# Shaping a nanobody interface against a cupin

The target was a cupin from Cyanobacteriota.

Target sequence: MSERCLFRFGFIWIRQMSLLPGEATPWHYDLCHRITVVLQGHTLAIEYDDRMPTKNVTYKPVQIDWDKPSAHLHRAVNSSSEFYEELTIFFLDRPGLNPQPR

Starting nanobody, numbered sequentially along the chain: EVQLVESGGGLVQPGGSLRLSCAASGVTFSDYMMGWFRQAPGKGREFVATHTSFDGGSRTNYADSVKGRFTISRDNAGNSVYLQMNSLRAEDTAVYYCLFGDLSGGSFLSQYQYWGQGTQVTVSS

The two are predicted to dock like this:
């Protein structure tokens, strides 16, 4: 996994992240709400450490998602043969709120 | 090396109080997210309370289920974080985990999140 901080101001943190084929993020919890913008790639496998089934996710080009904090320890795996890249906009002051932006 | 050690859990009657402590070592209090999450049997880990310091500002957040009953605080002179839990209810029964998220250096938060071993809180009559 490669990552780079692009922007930090107030409680906004913007990160670019990429996964080569077969690479994975660390095992983690997502602690705050975030916007994910998929720049390249189509598929991630979300693996869990607690016997939950792997969740396969497919993305449209330039897909934008509002993502909630996670309740389970997990990692994202690039299970495809293609490069995966995203921007993530973290809202560090929103660890547990559930409103969906329009 | 970051180490977090929780204490203060126990068995308490509904309506009672407990104070959880988290002793942190190897941390720097610059840009960070620190606080408490809890996990009941068979459930996922749930946000309880956090204090975030980032880019010169700070913010304290509580889960709606604990607002007005729980208070997070930090020892200014030491490396400890506390959770004062009042008016405890049966649904507060869980293992409570201390979190330290290092936000310095622009690294991915998932690589620099540290968790304590957990302390059991049981609210039962």
């Amino acid at each position: 996994m490669s990552e780079r901080c692009l922007f930090r101001f107030g409680f906004i943190w913007i990160r670019q992240m990429s996964l080569l084929p077969g690479e994975a993020t660390p095992w983690h919890y997502d602690l705050c709400h975030r916007i994910t913008v998929v720049l390249q790639g189509h598929t991630l496998a979300i693996e869990y450490d607690d016997r939950m089934p792997t969740k396969n996710v497919t993305y449209k080009p330039v897909q934008i998602d509002w993502d909630k904090p996670s309740a389970h320890l997990h990692r994202a795996v690039n299970s495809s043969s293609e490069f995966y890249e995203e921007l993530t906009i973290f809202f560090l002051d929103r660890p547990g709120l559930n409103p969906q932006p329009r | 090396e970051v180490q977090l050690v929780e204490s203060g859990g126990g068995l308490v009657q509904p309506g009672g109080s407990l104070r959880l402590s988290c002793a942190a070592s190897g941390v720097t209090f610059s840009d960070y997210m620190m606080g408490w999450f809890r996990q009941a049997p068979g459930k996922g880990r749930e946000f309880v309370a956090t204090h975030t310091s980032f880019d010169g500002g700070s913010r304290t957040n509580y889960a709606d289920s604990v607002k007005g009953r729980f208070t997070i605080s930090r020892d200014n002179a030491g490396n400890s974080v506390y959770l004062q839990m009042n008016s405890l209810r049966a649904e507060d029964t869980a293992v409570y985990y201390c979190l330290f998220g290092d936000l310095s250096g622009g690294s991915f938060l998932s690589q620099y999140q540290y968790w304590g071993q957990g302390t059991q809180v049981t609210v039962s009559s």

Every structure described here, and every gain or loss, was a computed estimate rather than a measurement.

## Binder loops CDR3 and CDR1

The first candidate combined S107G and L109K in CDR3 and scored far below the starting design, which remained the template, meaning the best design so far. Binder Ser107 had only grazed target Glu3 and Trp13, and binder Leu109 had no consistent partner, yet the candidate could not be placed reliably on the target. Such sparse contacts did not explain the drop, and neither replacement could be singled out.

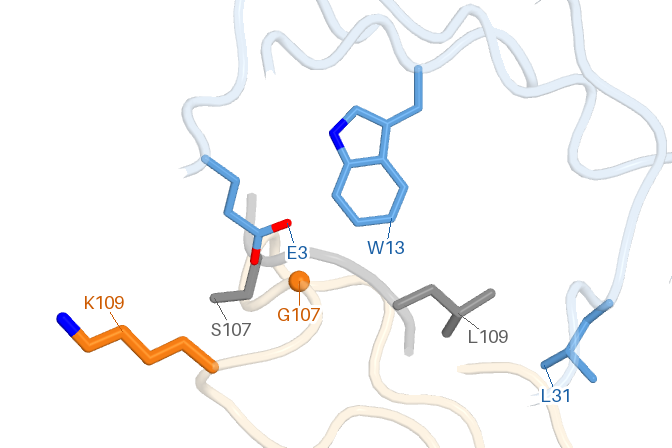
S107G and L109K, overlaid on the template's pose near target Glu3, Trp13 and Leu31, with old side chains gray, new ones orange and target residues blue. Each close-up shows one of several predicted models, with close polar atoms joined by dashes; the discussion ignores those that don't recur across predictions.

M33Y, in CDR1, also scored far below the template. Binder Met33 had rested against target Leu31. The tyrosine kept that contact, hydrogen-bonded to the same residue's backbone and reached target Pro95, while binder Asn61 gained a hydrogen bond to the backbone of target Asp93. The added contacts gave no reason for the loss, although a rigid ring may have fitted this spot less well than flexible methionine.

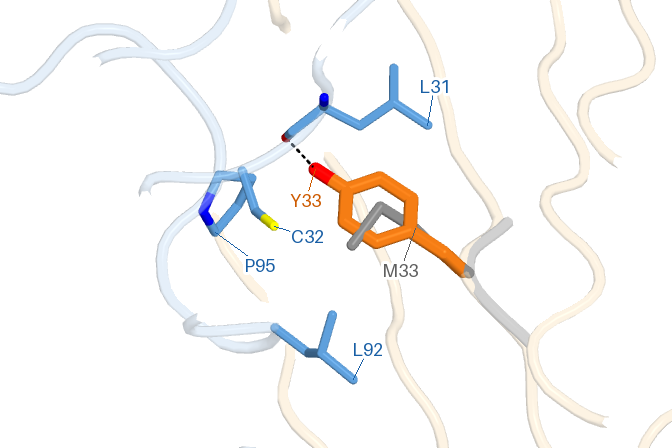
M33Y beside target Leu31, Cys32, Leu92 and Pro95.

With S104D in CDR3, the candidate scored far below the template. An aspartate near target Arg8 could in principle have formed a salt bridge, but it only brushed the arginine, as the serine had. Meanwhile, binder Phe54 lost its packing against target Trp13. The new charge may have disturbed its surroundings without finding a partner.

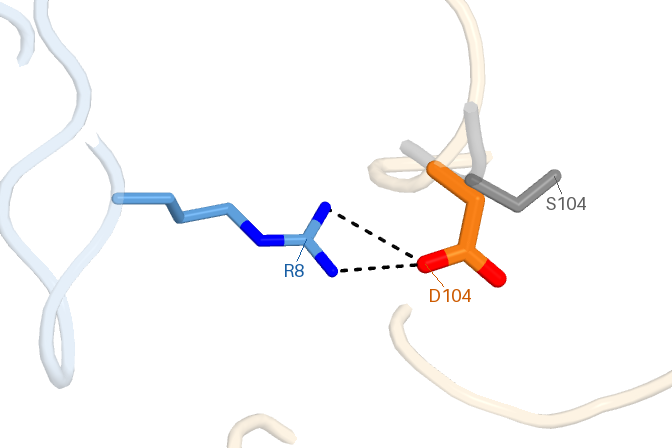
S104D next to target Arg8.

## Around target Arg8 and Trp13

Pairing D31Q in CDR1 with L99Y in CDR3 gave a candidate that scored below the template. Binder Asp31 had formed a salt bridge with target Arg8, which neutral glutamine reduced to a hydrogen bond. Binder Tyr99 lay against target Leu31 as the leucine had, and binder Ser110 lost contact with target His28. Giving up the charge pair was a plausible cost, but it could not be separated from the extra bulk at position 99.

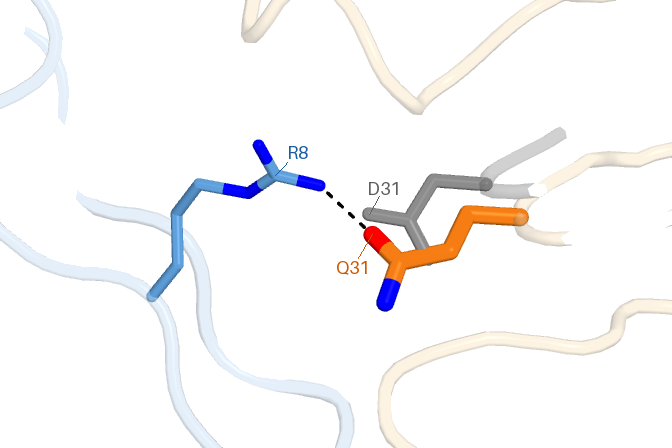
D31Q next to target Arg8.

D31Y together with G106L in CDR3 scored far below the template. Binder Tyr31 traded the salt bridge for packing against target Arg8 and a hydrogen bond to the backbone of target Gly10. Binder Leu106 leaned on target Trp13, which the glycine had hardly reached.

The whole binder also shifted. Its Asn61, Leu103 and Phe108 gained contacts with target Asp93, Leu92 and Met17, respectively, but its Thr52 came away from target Phe11 and its Phe54 from target Arg8 and Trp13. The disruption of CDR2 may have outweighed the gains.

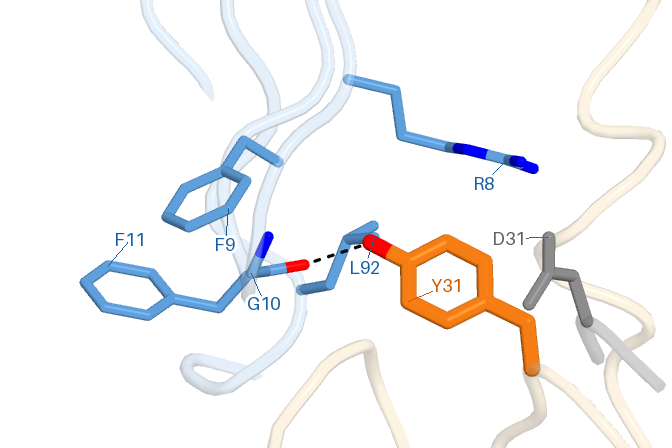
D31Y among target Arg8, Phe9, Gly10, Phe11 and Leu92.

The CDR2 replacement F54Y scored below the template. Binder Phe54 had sat among target Arg8, Phe11, Trp13 and Leu92. Tyrosine kept all of these neighbours, touched target Gly10 and hydrogen-bonded to target Arg8. One possible reading was that placing a hydroxyl in this largely hydrophobic patch cost more than the hydrogen bond returned.

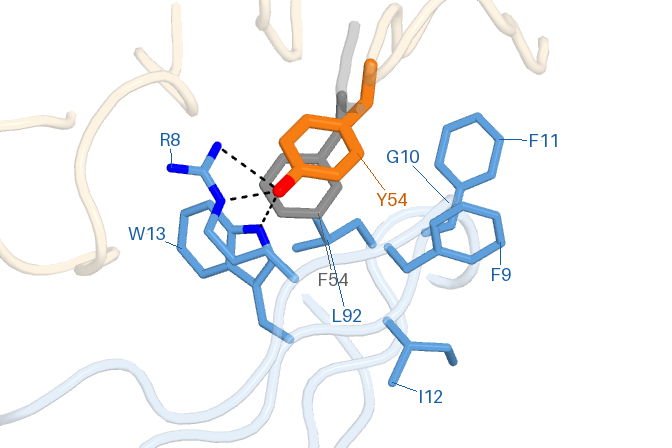
F54Y with target Arg8 through Trp13 and Leu92.

Next came S107I in CDR3, which scored below the template. Where serine had only skimmed target Glu3 and Trp13, isoleucine packed against the tryptophan. That contact looked chemically reasonable and did not account for the result. Perhaps the loop accommodated a bulky, branched side chain poorly here.

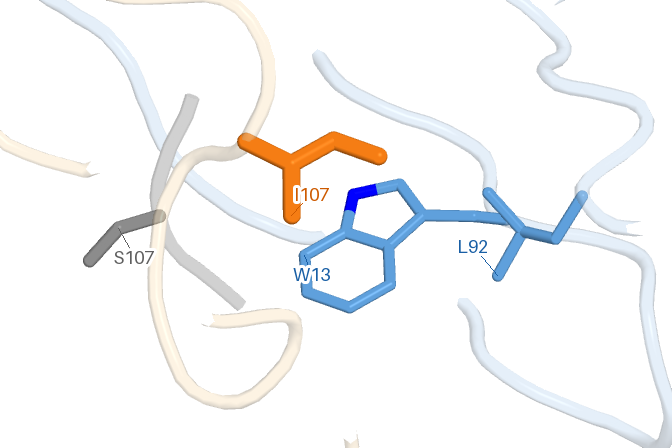
S107I near target Trp13 and Leu92, with the template overlaid on the candidate's pose.

A candidate carrying L103V and S110H, both in CDR3, scored far below the template. Binder Leu103 had packed against target Trp13, and binder Ser110 against target His28. No dependable binding arrangement emerged after the change. Valine may have been too short or histidine too large, but neither idea was tested alone.

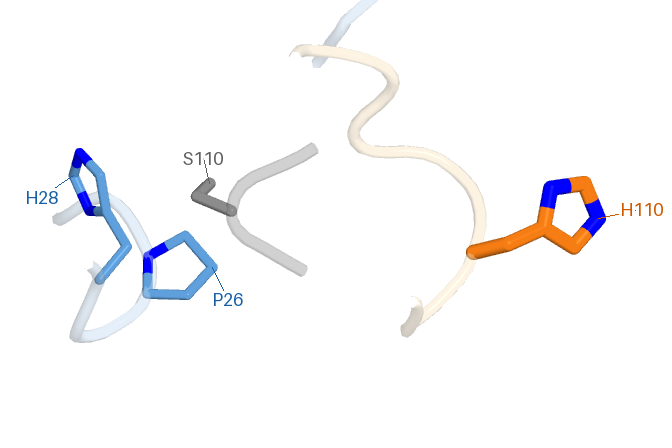
S110H near target Pro26 and His28, with the candidate overlaid on the template's pose.

## Binder position 109 and the surrounding loops

L109W in CDR3 scored above the template and was carried forward. Leucine had made no lasting contact, whereas tryptophan spread across target Met1, Glu3, Arg15, Thr25, Pro26 and His28 and hydrogen-bonded to that glutamate. Its broad ring and NH donor probably suited a surface mixing nonpolar and charged groups.

Nearby, binder Ser110 exchanged its packing against target His28 for a backbone-to-backbone hydrogen bond with target Trp27. The backbone of binder Ser104 bonded to target Arg8, and binder Gln113 settled against target Tyr29. Because the replacement came alone, the gain could be credited to it.

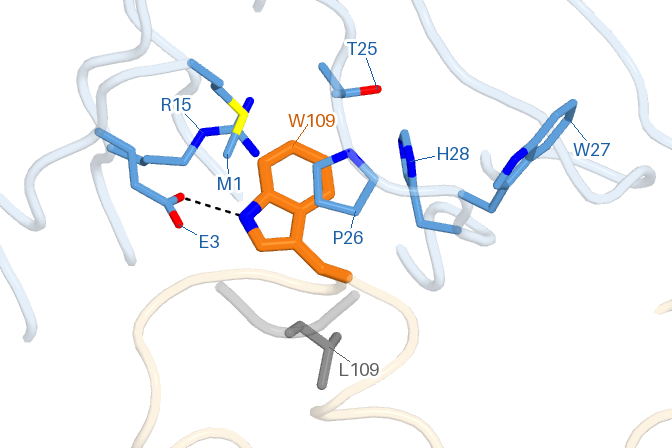
L109W among target Met1, Glu3, Arg15 and Thr25 through His28, with the earlier binder overlaid on the new pose.

G105L in CDR3, combined with the reversion W109L, scored far below this new template. The tryptophan that had covered the patch around target Glu3 and Pro26 was gone, and the model no longer settled on a trustworthy complex. That removal probably contributed. Binder Gly105 had lacked a regular partner, but replacing it may also have restricted the loop's shape.

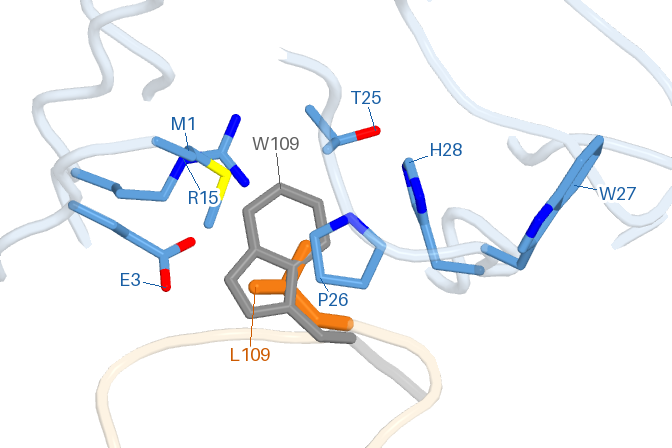
W109L with target Met1, Glu3, Arg15 and Thr25 through His28.

When D55Y in CDR2 accompanied W109Y, the candidate scored far below the template. Binder Tyr109 covered the same target residues as tryptophan, but hydrogen-bonded to Arg15 instead of Glu3. Binder Tyr55 still lay against target Phe9 and Gly10 but lacked the aspartate's hydrogen bond to the glycine backbone. Binder Thr52 gained contacts with target Leu92, while binder Gln113 stopped packing against target Tyr29. Either altered hydrogen bond could have mattered, so tyrosine at 109 could not be judged separately.

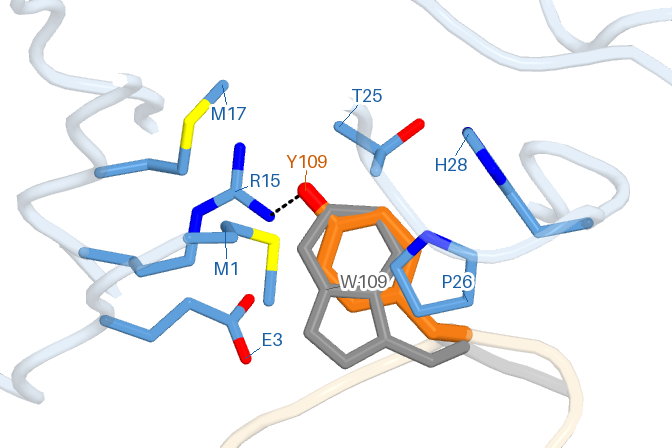
W109Y among target Met1, Glu3, Arg15, Met17, Thr25, Pro26 and His28.

## CDR3 between target Leu31 and Trp13

On its own, L99D scored far below the template. Binder Leu99 had helped surround target Leu31, along with binder Met33, Phe37 and Trp115. With aspartate there, the binder's placement became uncertain. The likely reason was the cost of stripping water from a charged group to bury it in a hydrophobic cluster.

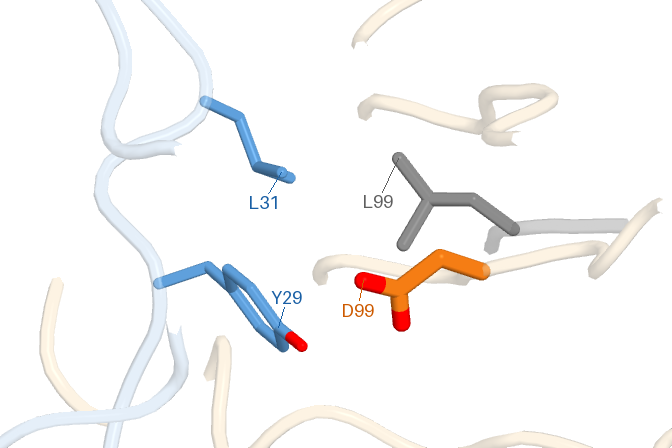
L99D beside target Tyr29 and Leu31.

G57V in CDR2 and G106F in CDR3 together scored above the template, and both joined Trp109 in the new one. Each glycine had made only glancing contact. Binder Val57 now packed against target Phe11, and binder Phe106 against target Glu3, Arg4, Cys5, Trp13 and Arg15. The backbone of binder Gly105 gained hydrogen bonds to target Arg8 and Trp13. Binder Phe54 took over from Asp55 in touching target Phe9, and binder Arg59 lost its packing against target Asp93 while keeping their salt bridge.

Filling unused space with nonpolar side chains probably helped, although the credit belonged to the pair. Bulk at 106 was no guarantee, since leucine there had scored poorly alongside D31Y.

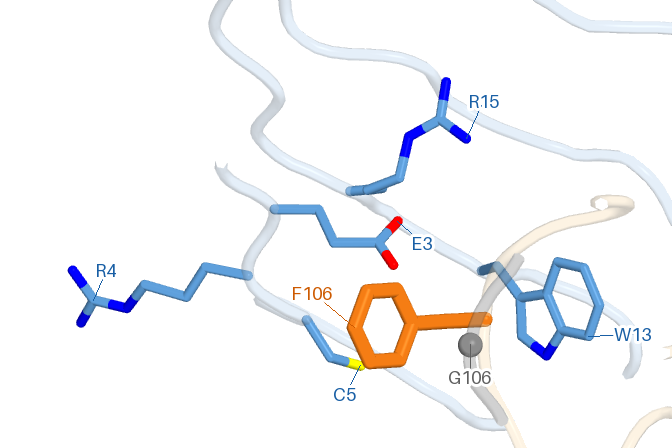
G106F among target Glu3, Arg4, Cys5, Trp13 and Arg15.

The CDR3 pair L99R and L103K scored far below the updated template. Binder Leu99 had contacted target Leu31, while binder Leu103 had rested on target Trp13 and bonded through its backbone to target Arg8. The candidate yielded no reliable docked structure. As with L99D, charge at a hydrophobic contact was a likely cause, although the share of each replacement was unknown.

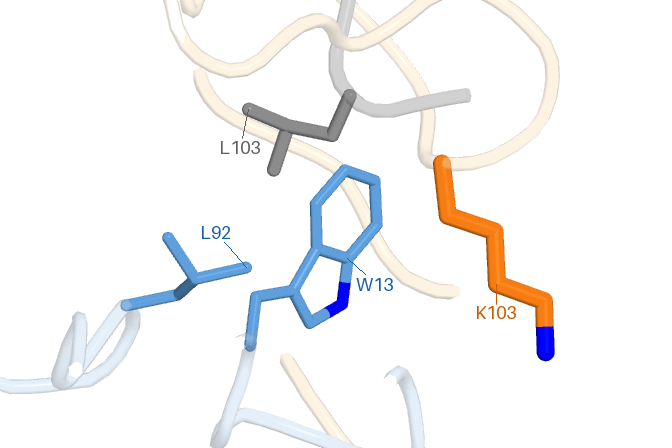
L103K near target Trp13 and Leu92.

## CDR2 at target Phe11 and Asp93

T52V with R59K, both in CDR2, scored far below the template. Valine touched target Phe11 as threonine had. Lysine also kept contact with that ring, but merely packed against target Asp93, where arginine had formed a salt bridge. Binder Phe54 lost target Phe9, and binder Gly105 lost its hydrogen bond to target Trp13. Keeping the positive charge was apparently not enough to preserve the bridge, although the valine may also have contributed to the drop.

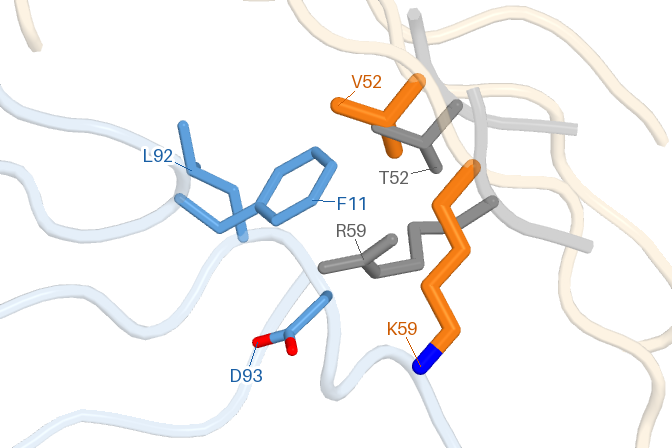
R59K and T52V beside target Phe11, Leu92 and Asp93.

R59Y alone scored far below the template too. Tyrosine lay against target Phe11 and Asp93 but could not form the salt bridge, and the backbone of binder Ser104 lost its hydrogen bond to target Arg8. Both replacements at 59 thus suggested that arginine's flat, charged guanidinium group was particularly well suited to pairing with this aspartate.

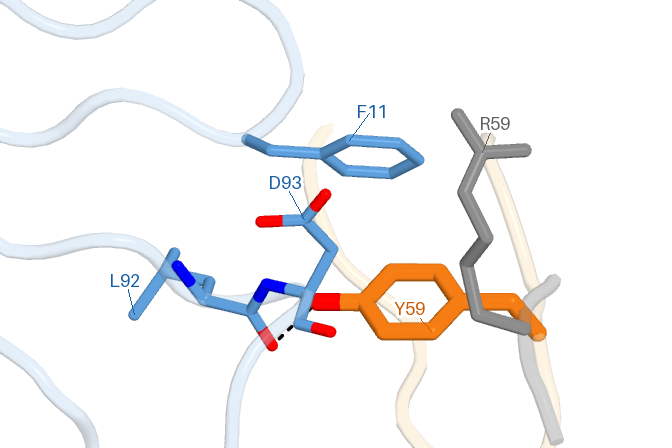
R59Y beside target Phe11, Leu92 and Asp93.

## The interface as a whole

The best design carried G57V, G106F and L109W. It scored far above the starting nanobody, and its interface was predicted with confidence.

Final sequence: EVQLVESGGGLVQPGGSLRLSCAASGVTFSDYMMGWFRQAPGKGREFVATHTSFDGVSRTNYADSVKGRFTISRDNAGNSVYLQMNSLRAEDTAVYYCLFGDLSGFSFWSQYQYWGQGTQVTVSS

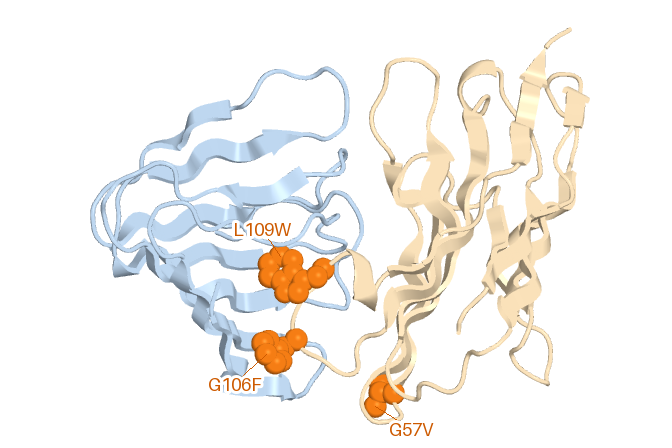
The final complex, with the target pale blue, the binder pale orange and the side chains changed by G57V, G106F and L109W as orange spheres.

The predictions favored large aromatic side chains in CDR3 over the surface around target Glu3 and Arg15. The clearest case was binder Trp109, while Phe106 was supported only together with Val57, which covered target Phe11. They also favored nonpolar partners for the target's hydrophobic residues: binder Met33 and Leu99 around target Leu31, and binder Phe54 and Leu103 against target Trp13. Binder Phe108 spanned both patches, and framework Phe37 and Trp115 helped enclose target Leu31, though these were never varied.

The preferred charges were those with a partner, binder Arg59 for target Asp93 and, less cleanly tested, binder Asp31 for target Arg8. Small residues remained at binder positions 104, 105, 107 and 110, where they supplied hydrogen bonds. The predictions disfavored charge at 99, aspartate at 104, tyrosine at 33 or 54, isoleucine at 107, and every candidate that gave up either salt bridge.